Researcher: What surface does the binder cover on this target, an XRE family transcriptional regulator from Eubacteriaceae? The binder is a nanobody, and both chains are numbered sequentially, with no antibody scheme.

Target: MRKTLIKRMIDEDITNSDLAKTIGVTERTVKNKISGELDFKLSEVLKIRNKHFPKEKIEALFEDFPDKQSDKFNTAHTCS

Starting nanobody: EVQLVESGGGLVQAGGSLRLSCVASGITSPFDFAAWYRQPPGNERDWVATIYDGRTIYADSVKGRFTVSRDNAKNTLYLQMNSLEPEDTATYYCWDQSNRIWGQGTLVTVSS

Predicted starting complex, target first:
């Protein structure tokens, strides 16, 4: 569960629909990414921060790990 | 016609329990994305807890003492407050993010 992101969405009156439009996915997909069923891509993280939360640091906004494996955001993988 | 009505506030002794209700009317699927806030007298409104897609998140100050739940059949969001402290004294508000509507608030006073 992306707790910090959810809290900021309430504070800034940002809905699941707003995020879905920003990153080009469905609202259900947004919910799955926020709950931890799916991961955010780095490009999606950048679009969300830059459009909706420009005063927030990415690492603070996406610091919380969902209840599943969300290490892909913080984990160096193939490219590495 | 869409409204949220909180109830269950009142005066309670420290260490006591209280259950707040927030009843939604005029909408069919309330509380998919919703929150409880509180505003202590003379202070800013503080976030308390959120329900998001059936999962719950709590402010550190209330974690382990407060529980959010919902009853979809009754269009009601609950806040169960246990082990109340004087610092929990505030007006409590429910917020439905999907419908962008606040309740009017219910006052909780915790006496020592």
């Amino acid at each position: 569960m992306r707790k910090t992101l959810i809290k900021r969405m309430i504070d800034e009156d940002i809905t699941n629909s707003d995020l879905a439009k920003t990153i080009g996915v469905t609202e259900r997909t947004v919910k799955n990414k926020i709950s931890g069923e799916l991961d955010f891509k780095l490009s999606e993280v950048l679009k969300i921060r830059n459009k909706h939360f420009p005063k927030e640091k990415i690492e603070a906004l996406f610091e919380d790990f969902p209840d599943k494996q969300s290490d892909k955001f913080n984990t160096a993988h193939t490219c590495s | 016609e869409v409204q949220l009505v909180e109830s269950g506030g009142g005066l309670v002794q420290a260490g006591g329990s209280l259950r707040l209700s927030c009843v939604a009317s005029g909408i069919t699927s309330p509380f998919d994305f919703a929150a409880w806030y509180r505003q202590p007298p003379g202070n800013e409104r503080d976030w308390v807890a959120t329900i998001y897609d059936g999962r719950t998140i709590y402010a550190d100050s209330v974690k382990g003492r407060f529980t959010v739940s919902r009853d979809n059949a009754k269009n009601t969001l609950y806040l169960q407050m246990n082990s109340l402290e004087p610092e929990d004294t505030a007006t409590y508000y429910c917020w439905d993010q999907s419908n962008r509507i606040w309740g009017q608030g219910t006052l909780v006073t915790v006496s020592s």

Modeller: It covers a largely helical face near the target's N-terminus. The target's I6, M9, I10 and I34 form a hydrophobic patch, bordered by K3, K7, N16, D18 and K31 and by the loop residues M1, D13, I14 and T15. Every structure and outcome here is computed rather than measured, and a change in binding reflects how a structure prediction rates that variant's interface.

Researcher: The first step is R100S. The binder's R100, in CDR3, lies against the target's D13 and T15 and forms salt bridges with D13 and D18. Is the change expected to increase affinity?

Modeller: No, a decrease is expected, so we keep the starting design. S100 only grazes D13, and a hydrogen bond from the binder's Y37 to the target's D11 also disappears. Serine probably lacks the reach and charge to engage the aspartates.

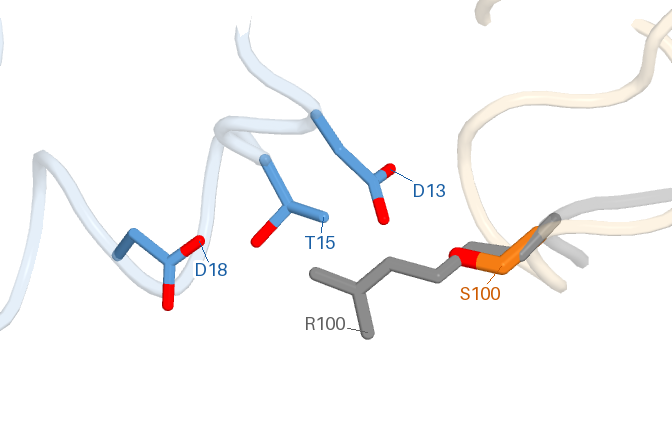
R100S beside the target's D13, T15 and D18, with the old side chain gray, the new one orange and target residues blue. Dashes in these pictures mark polar contacts in a single prediction; the discussion ignores those that don't recur across predictions.

Researcher: The binder's Y52, in CDR2, touches the target's I6, N16, K31 and I34 and hydrogen-bonds to N16. True or false: Y52F would favor binding in the model.

Modeller: False; it is predicted to disfavor binding. The variant cannot be placed with confidence, so its contacts are uncertain. Phenylalanine differs only by the hydroxyl, which suggests that the bond to N16 matters.

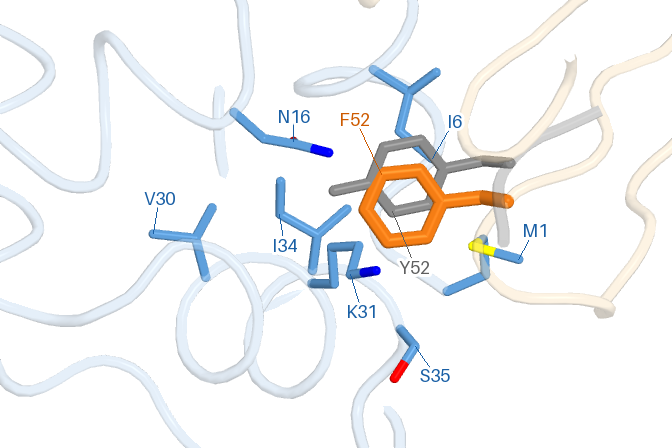
Y52F with the target's I6, N16, K31 and I34 among the surrounding residues.

Researcher: Is the binder predicted to improve with Y52G, at that same position?

Modeller: It appears not; predicted binding worsens greatly, and no reliable pose emerges. Glycine gives up the ring as well as the hydroxyl, presumably leaving a gap over the target's I6 and I34.

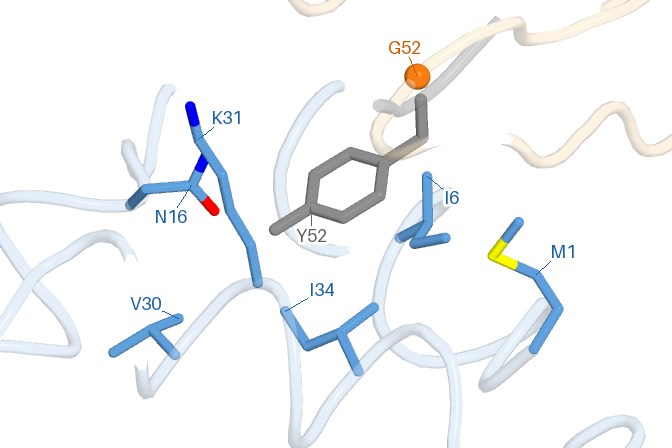
Y52G laid onto the earlier design's pose, near the target's I6, N16, K31 and I34.

Researcher: The binder's R55, also in CDR2, rests on the target's M1 and forms a salt bridge with E37. Suppose someone swapped in R55L. Would that be a predicted upgrade?

Modeller: No, more of a wash, and the starting design stays. L55 just brushes the target's I6 and S35. The binder's D32 gains packing against the target's K31, while the binder's Y37 loses the target's I10 and D11. Either the E37 salt bridge is worth little or the other shifts offset its loss.

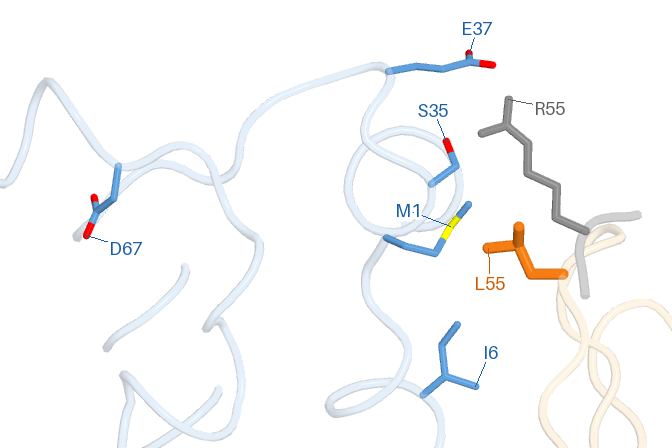
R55L with the target's M1, I6, S35, E37 and D67.

Researcher: Is Y52R expected to increase affinity? It replaces the tyrosine lying between the target's I6, N16, K31 and I34.

Modeller: No, a large decrease is expected, with no trustworthy pose. Arginine can donate hydrogen bonds, but its flexible chain is probably a poor stand-in for a ring, and it would bring positive charge near the target's K31.

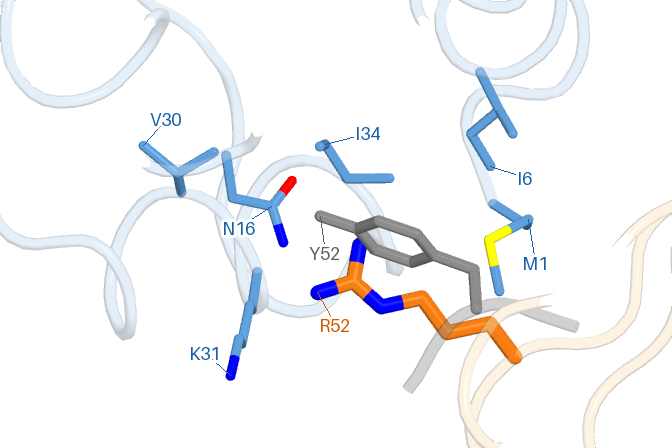
Y52R with the target's M1, I6, N16, V30, K31 and I34.

Researcher: The binder's D53, in CDR2, makes only glancing contact with the target's K31. True or false: D53Q would favor predicted binding.

Modeller: False; it would strongly disfavor it, and the model cannot settle the complex. So light a contact hardly explains this. Aspartate may attract K31 from a distance or help shape the CDR2 turn.

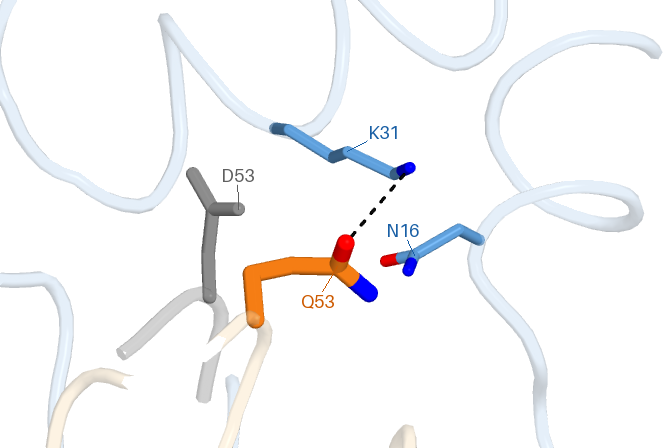
D53Q beside the target's N16 and K31.

Researcher: Does the model find the binder improved by R100G, replacing the arginine that pairs with the target's D13 and D18?

Modeller: It appears not; predicted binding is far worse, and the placement is unreliable. Like serine, glycine cannot make those salt bridges. It may also loosen CDR3, which could account for the larger penalty.

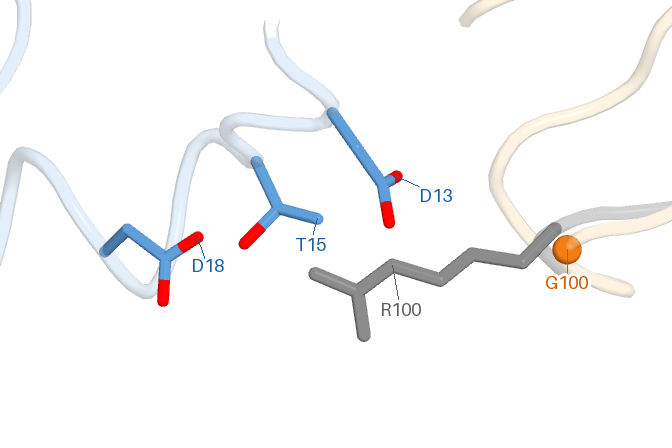
R100G laid onto the earlier design's pose, near the target's D13, T15 and D18.

Researcher: The binder's A35, in CDR1, sits just within reach of the target's I10. Suppose someone swapped in A35E. Would that be an upgrade?

Modeller: No, a large predicted downgrade, without a dependable pose. Glutamate would likely crowd a tight space and bury a charge against the hydrophobic patch.

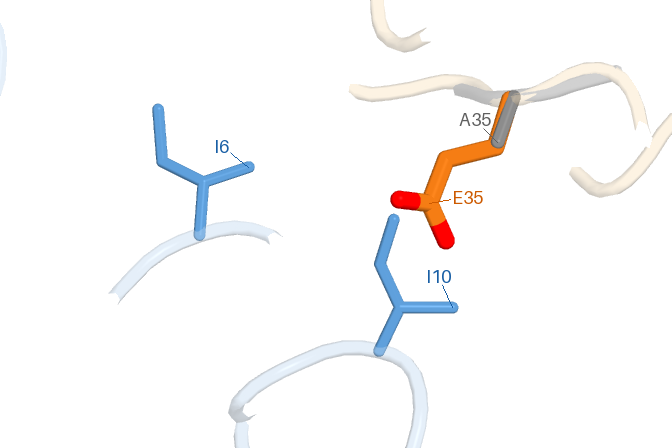
A35E laid onto the earlier design's pose, near the target's I6 and I10.

Researcher: Is R55Y expected to increase affinity? The arginine still has its contacts with the target's M1 and E37.

Modeller: Yes, an increase is expected, and R55Y is carried forward in the best design so far. The pose shifts, and Y55 lies against the target's M1 and K3. A broad ring may suit methionine and the hydrocarbon part of lysine. The binder's K63 also leaves the like-charged K3 of the target, and the binder's Y37 loses its bond to the target's D11. Both happened with R100S and R55L too, so neither explains the gain alone.

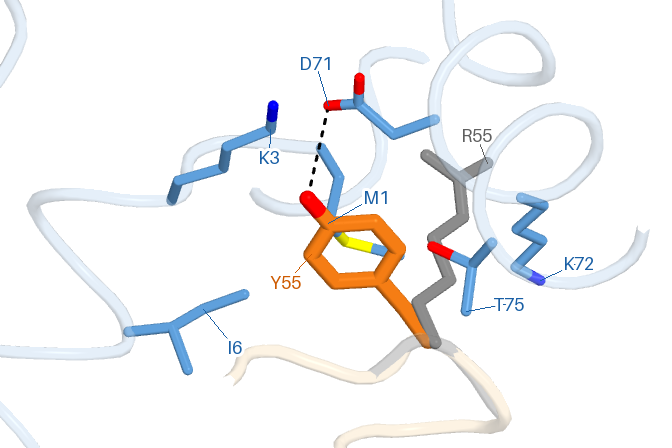
R55Y with the old binder laid onto the new pose, near target residues including M1, K3 and I6.

Researcher: In that design the binder's I57, in CDR2, contacts the target's K3 and I6. True or false: I57K would favor binding.

Modeller: False; it is predicted to disfavor binding strongly, and the pose becomes uncertain. Lysine probably loses the snug hydrophobic fit with I6 while adding positive charge near the target's K3 and K7.

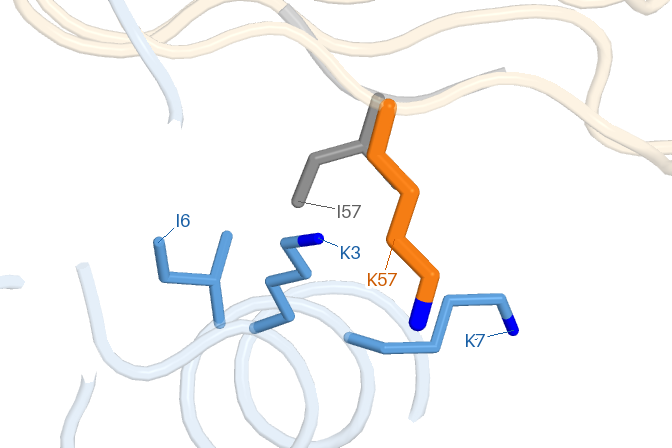
I57K laid onto the earlier design's pose, near the target's K3, I6 and K7.

Researcher: The binder's Q97, in CDR3, hydrogen-bonds to the backbone of the target's M9 and I14. Is the binder improved by Q97K?

Modeller: It appears not; predicted binding worsens sharply. In a shifted pose, K97 touches the target's I10, D13 and I14, forms a salt bridge with D13 and keeps the backbone bond to I14, but loses the one to M9. Glutamine's amide may fix the register of the interface in a way the new salt bridge cannot.

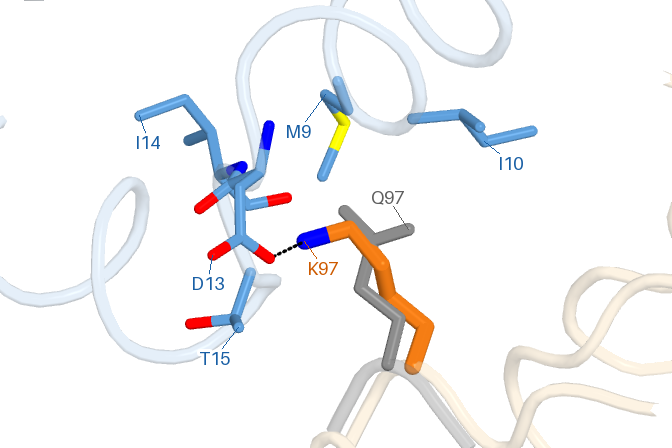
Q97K with the target's M9, I10, D13, I14 and T15.

Researcher: Suppose someone swapped in Y55V, where the binder's tyrosine covers the target's M1 and K3. Would that be an upgrade?

Modeller: No, a predicted downgrade. V55 keeps M1 but loses K3, probably because it is too short. Together with leucine's result, this suggests that hydrophobicity alone is not enough here.

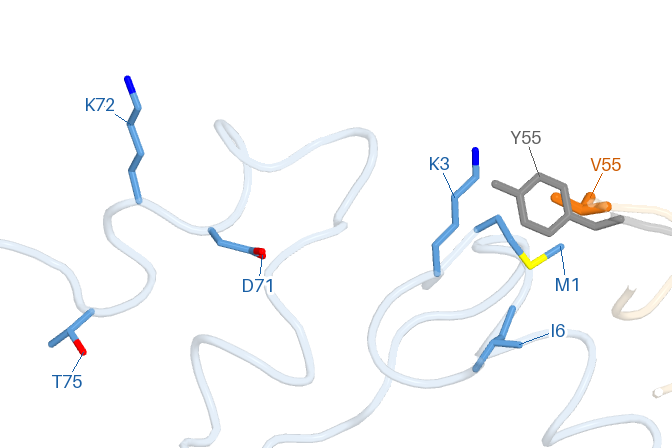
Y55V near target residues including M1, K3 and I6.

Researcher: Is Y55E, replacing the same tyrosine, expected to increase affinity?

Modeller: No, a decrease is expected, so Y55 stays. E55 touches only the target's M1 and makes no salt bridge with K3 despite the opposite charge. The ring's broad surface seems to be what counts.

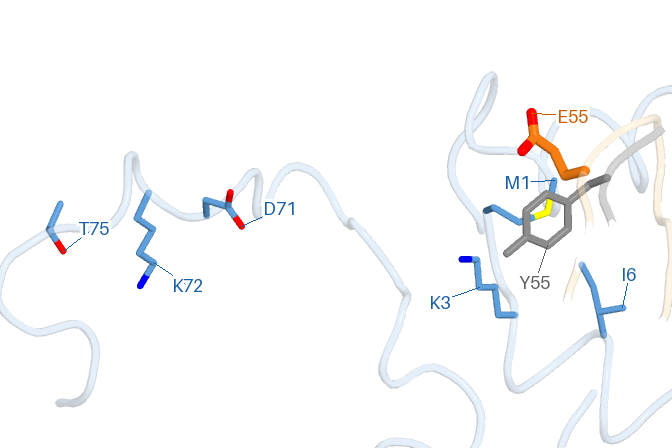
Y55E near target residues including M1, K3 and I6.

Researcher: The binder's W95, in CDR3, began against the target's I10, but in the best design so far it only skims D13. True or false: W95Y would favor binding.

Modeller: True, according to the prediction, and W95Y is carried forward alongside R55Y. Y95 nestles against the target's D13 and hydrogen-bonds to it, while the binder's R100 gives up its packing there but keeps its salt bridges. The hydroxyl likely offers the carboxylate a better-placed donor than tryptophan did.

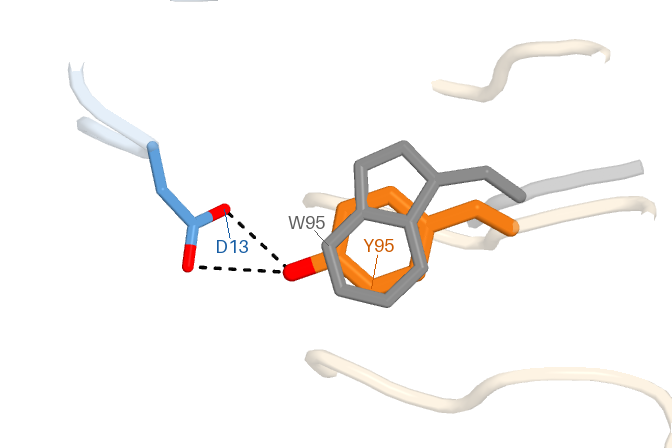
W95Y beside the target's D13.

Researcher: The binder's Y52 now touches the target's M1, I6, N16 and I34, still hydrogen-bonding to N16. Is the binder improved by Y52M?

Modeller: It appears not; predicted binding is much worse. M52 retains I6 and I34 but loses M1 and N16. Methionine seems to supply some hydrophobic contact without the ring's breadth or the polar anchor.

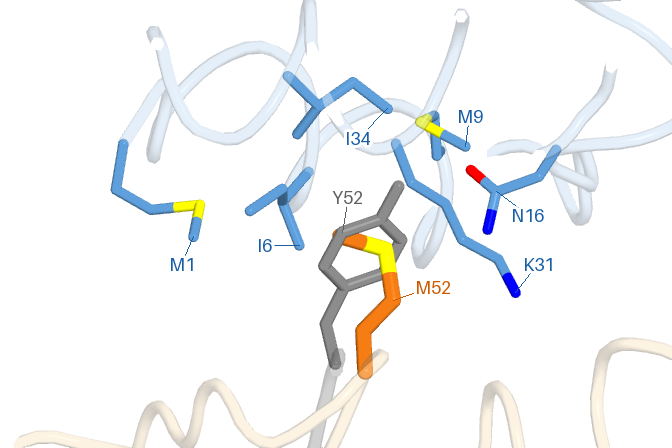
Y52M with the target's M1, I6, M9, N16, K31 and I34.

Researcher: Suppose someone swapped in Y52I for that tyrosine instead. Would that be an upgrade?

Modeller: No, a large predicted downgrade. I52 reaches only the target's I34. Elsewhere the binder gains contacts from Y37 to the target's I10 and from R100 to D13, plus a salt bridge from D53 to K31, but these do not compensate. Every replacement at 52 fits the inference that both ring and hydroxyl matter.

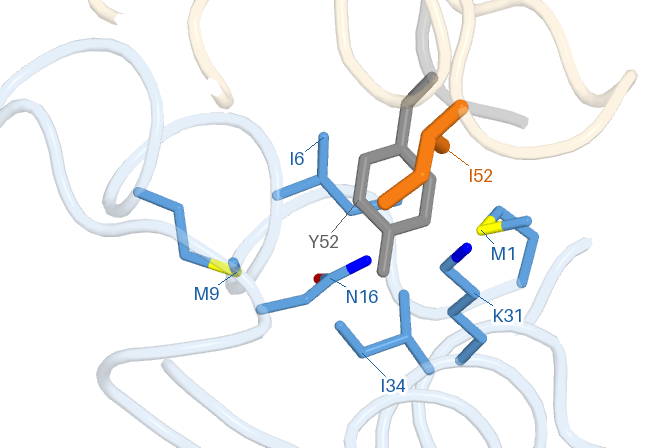
Y52I with the target's M1, I6, M9, N16, K31 and I34.

Researcher: Which design is best overall?

Modeller: The one with R55Y and W95Y. Its interface is confidently modelled, and its predicted binding is far better than that of the start.

Final nanobody: EVQLVESGGGLVQAGGSLRLSCVASGITSPFDFAAWYRQPPGNERDWVATIYDGYTIYADSVKGRFTVSRDNAKNTLYLQMNSLEPEDTATYYCYDQSNRIWGQGTLVTVSS

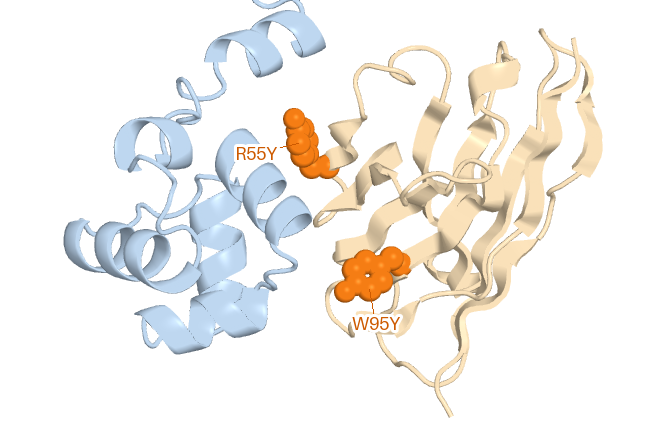
The whole final complex, with the target pale blue, the binder pale orange and the changed side chains Y55 and Y95 as orange spheres.

Researcher: What does this target want from a binder?

Modeller: The predictions favor a hydrophobic center with well-placed polar groups around it. The binder's F33, W47, T50 and I57 cover the target's I6, M9 and I10, though of these only I57 is tested. Tyrosine is favored at 52 to span the target's I6 and I34 and bond to N16, at 55 to cover M1 and K3, and at 95 to bond to D13. On the rim, the predictions favor glutamine at 97 for the target's backbone at M9 and I14, arginine at 100 for its D13 and D18, and aspartate at 53 near its K31, which the binder's untested D32 also engages.

They disfavor charges at binder positions 35 and 57 beside the hydrophobic patch, short side chains at 100, and giving up the ring or hydroxyl at 52. They also warn against trading a backbone hydrogen bond for a salt bridge at 97, or assuming that a lightly touching residue is free to change.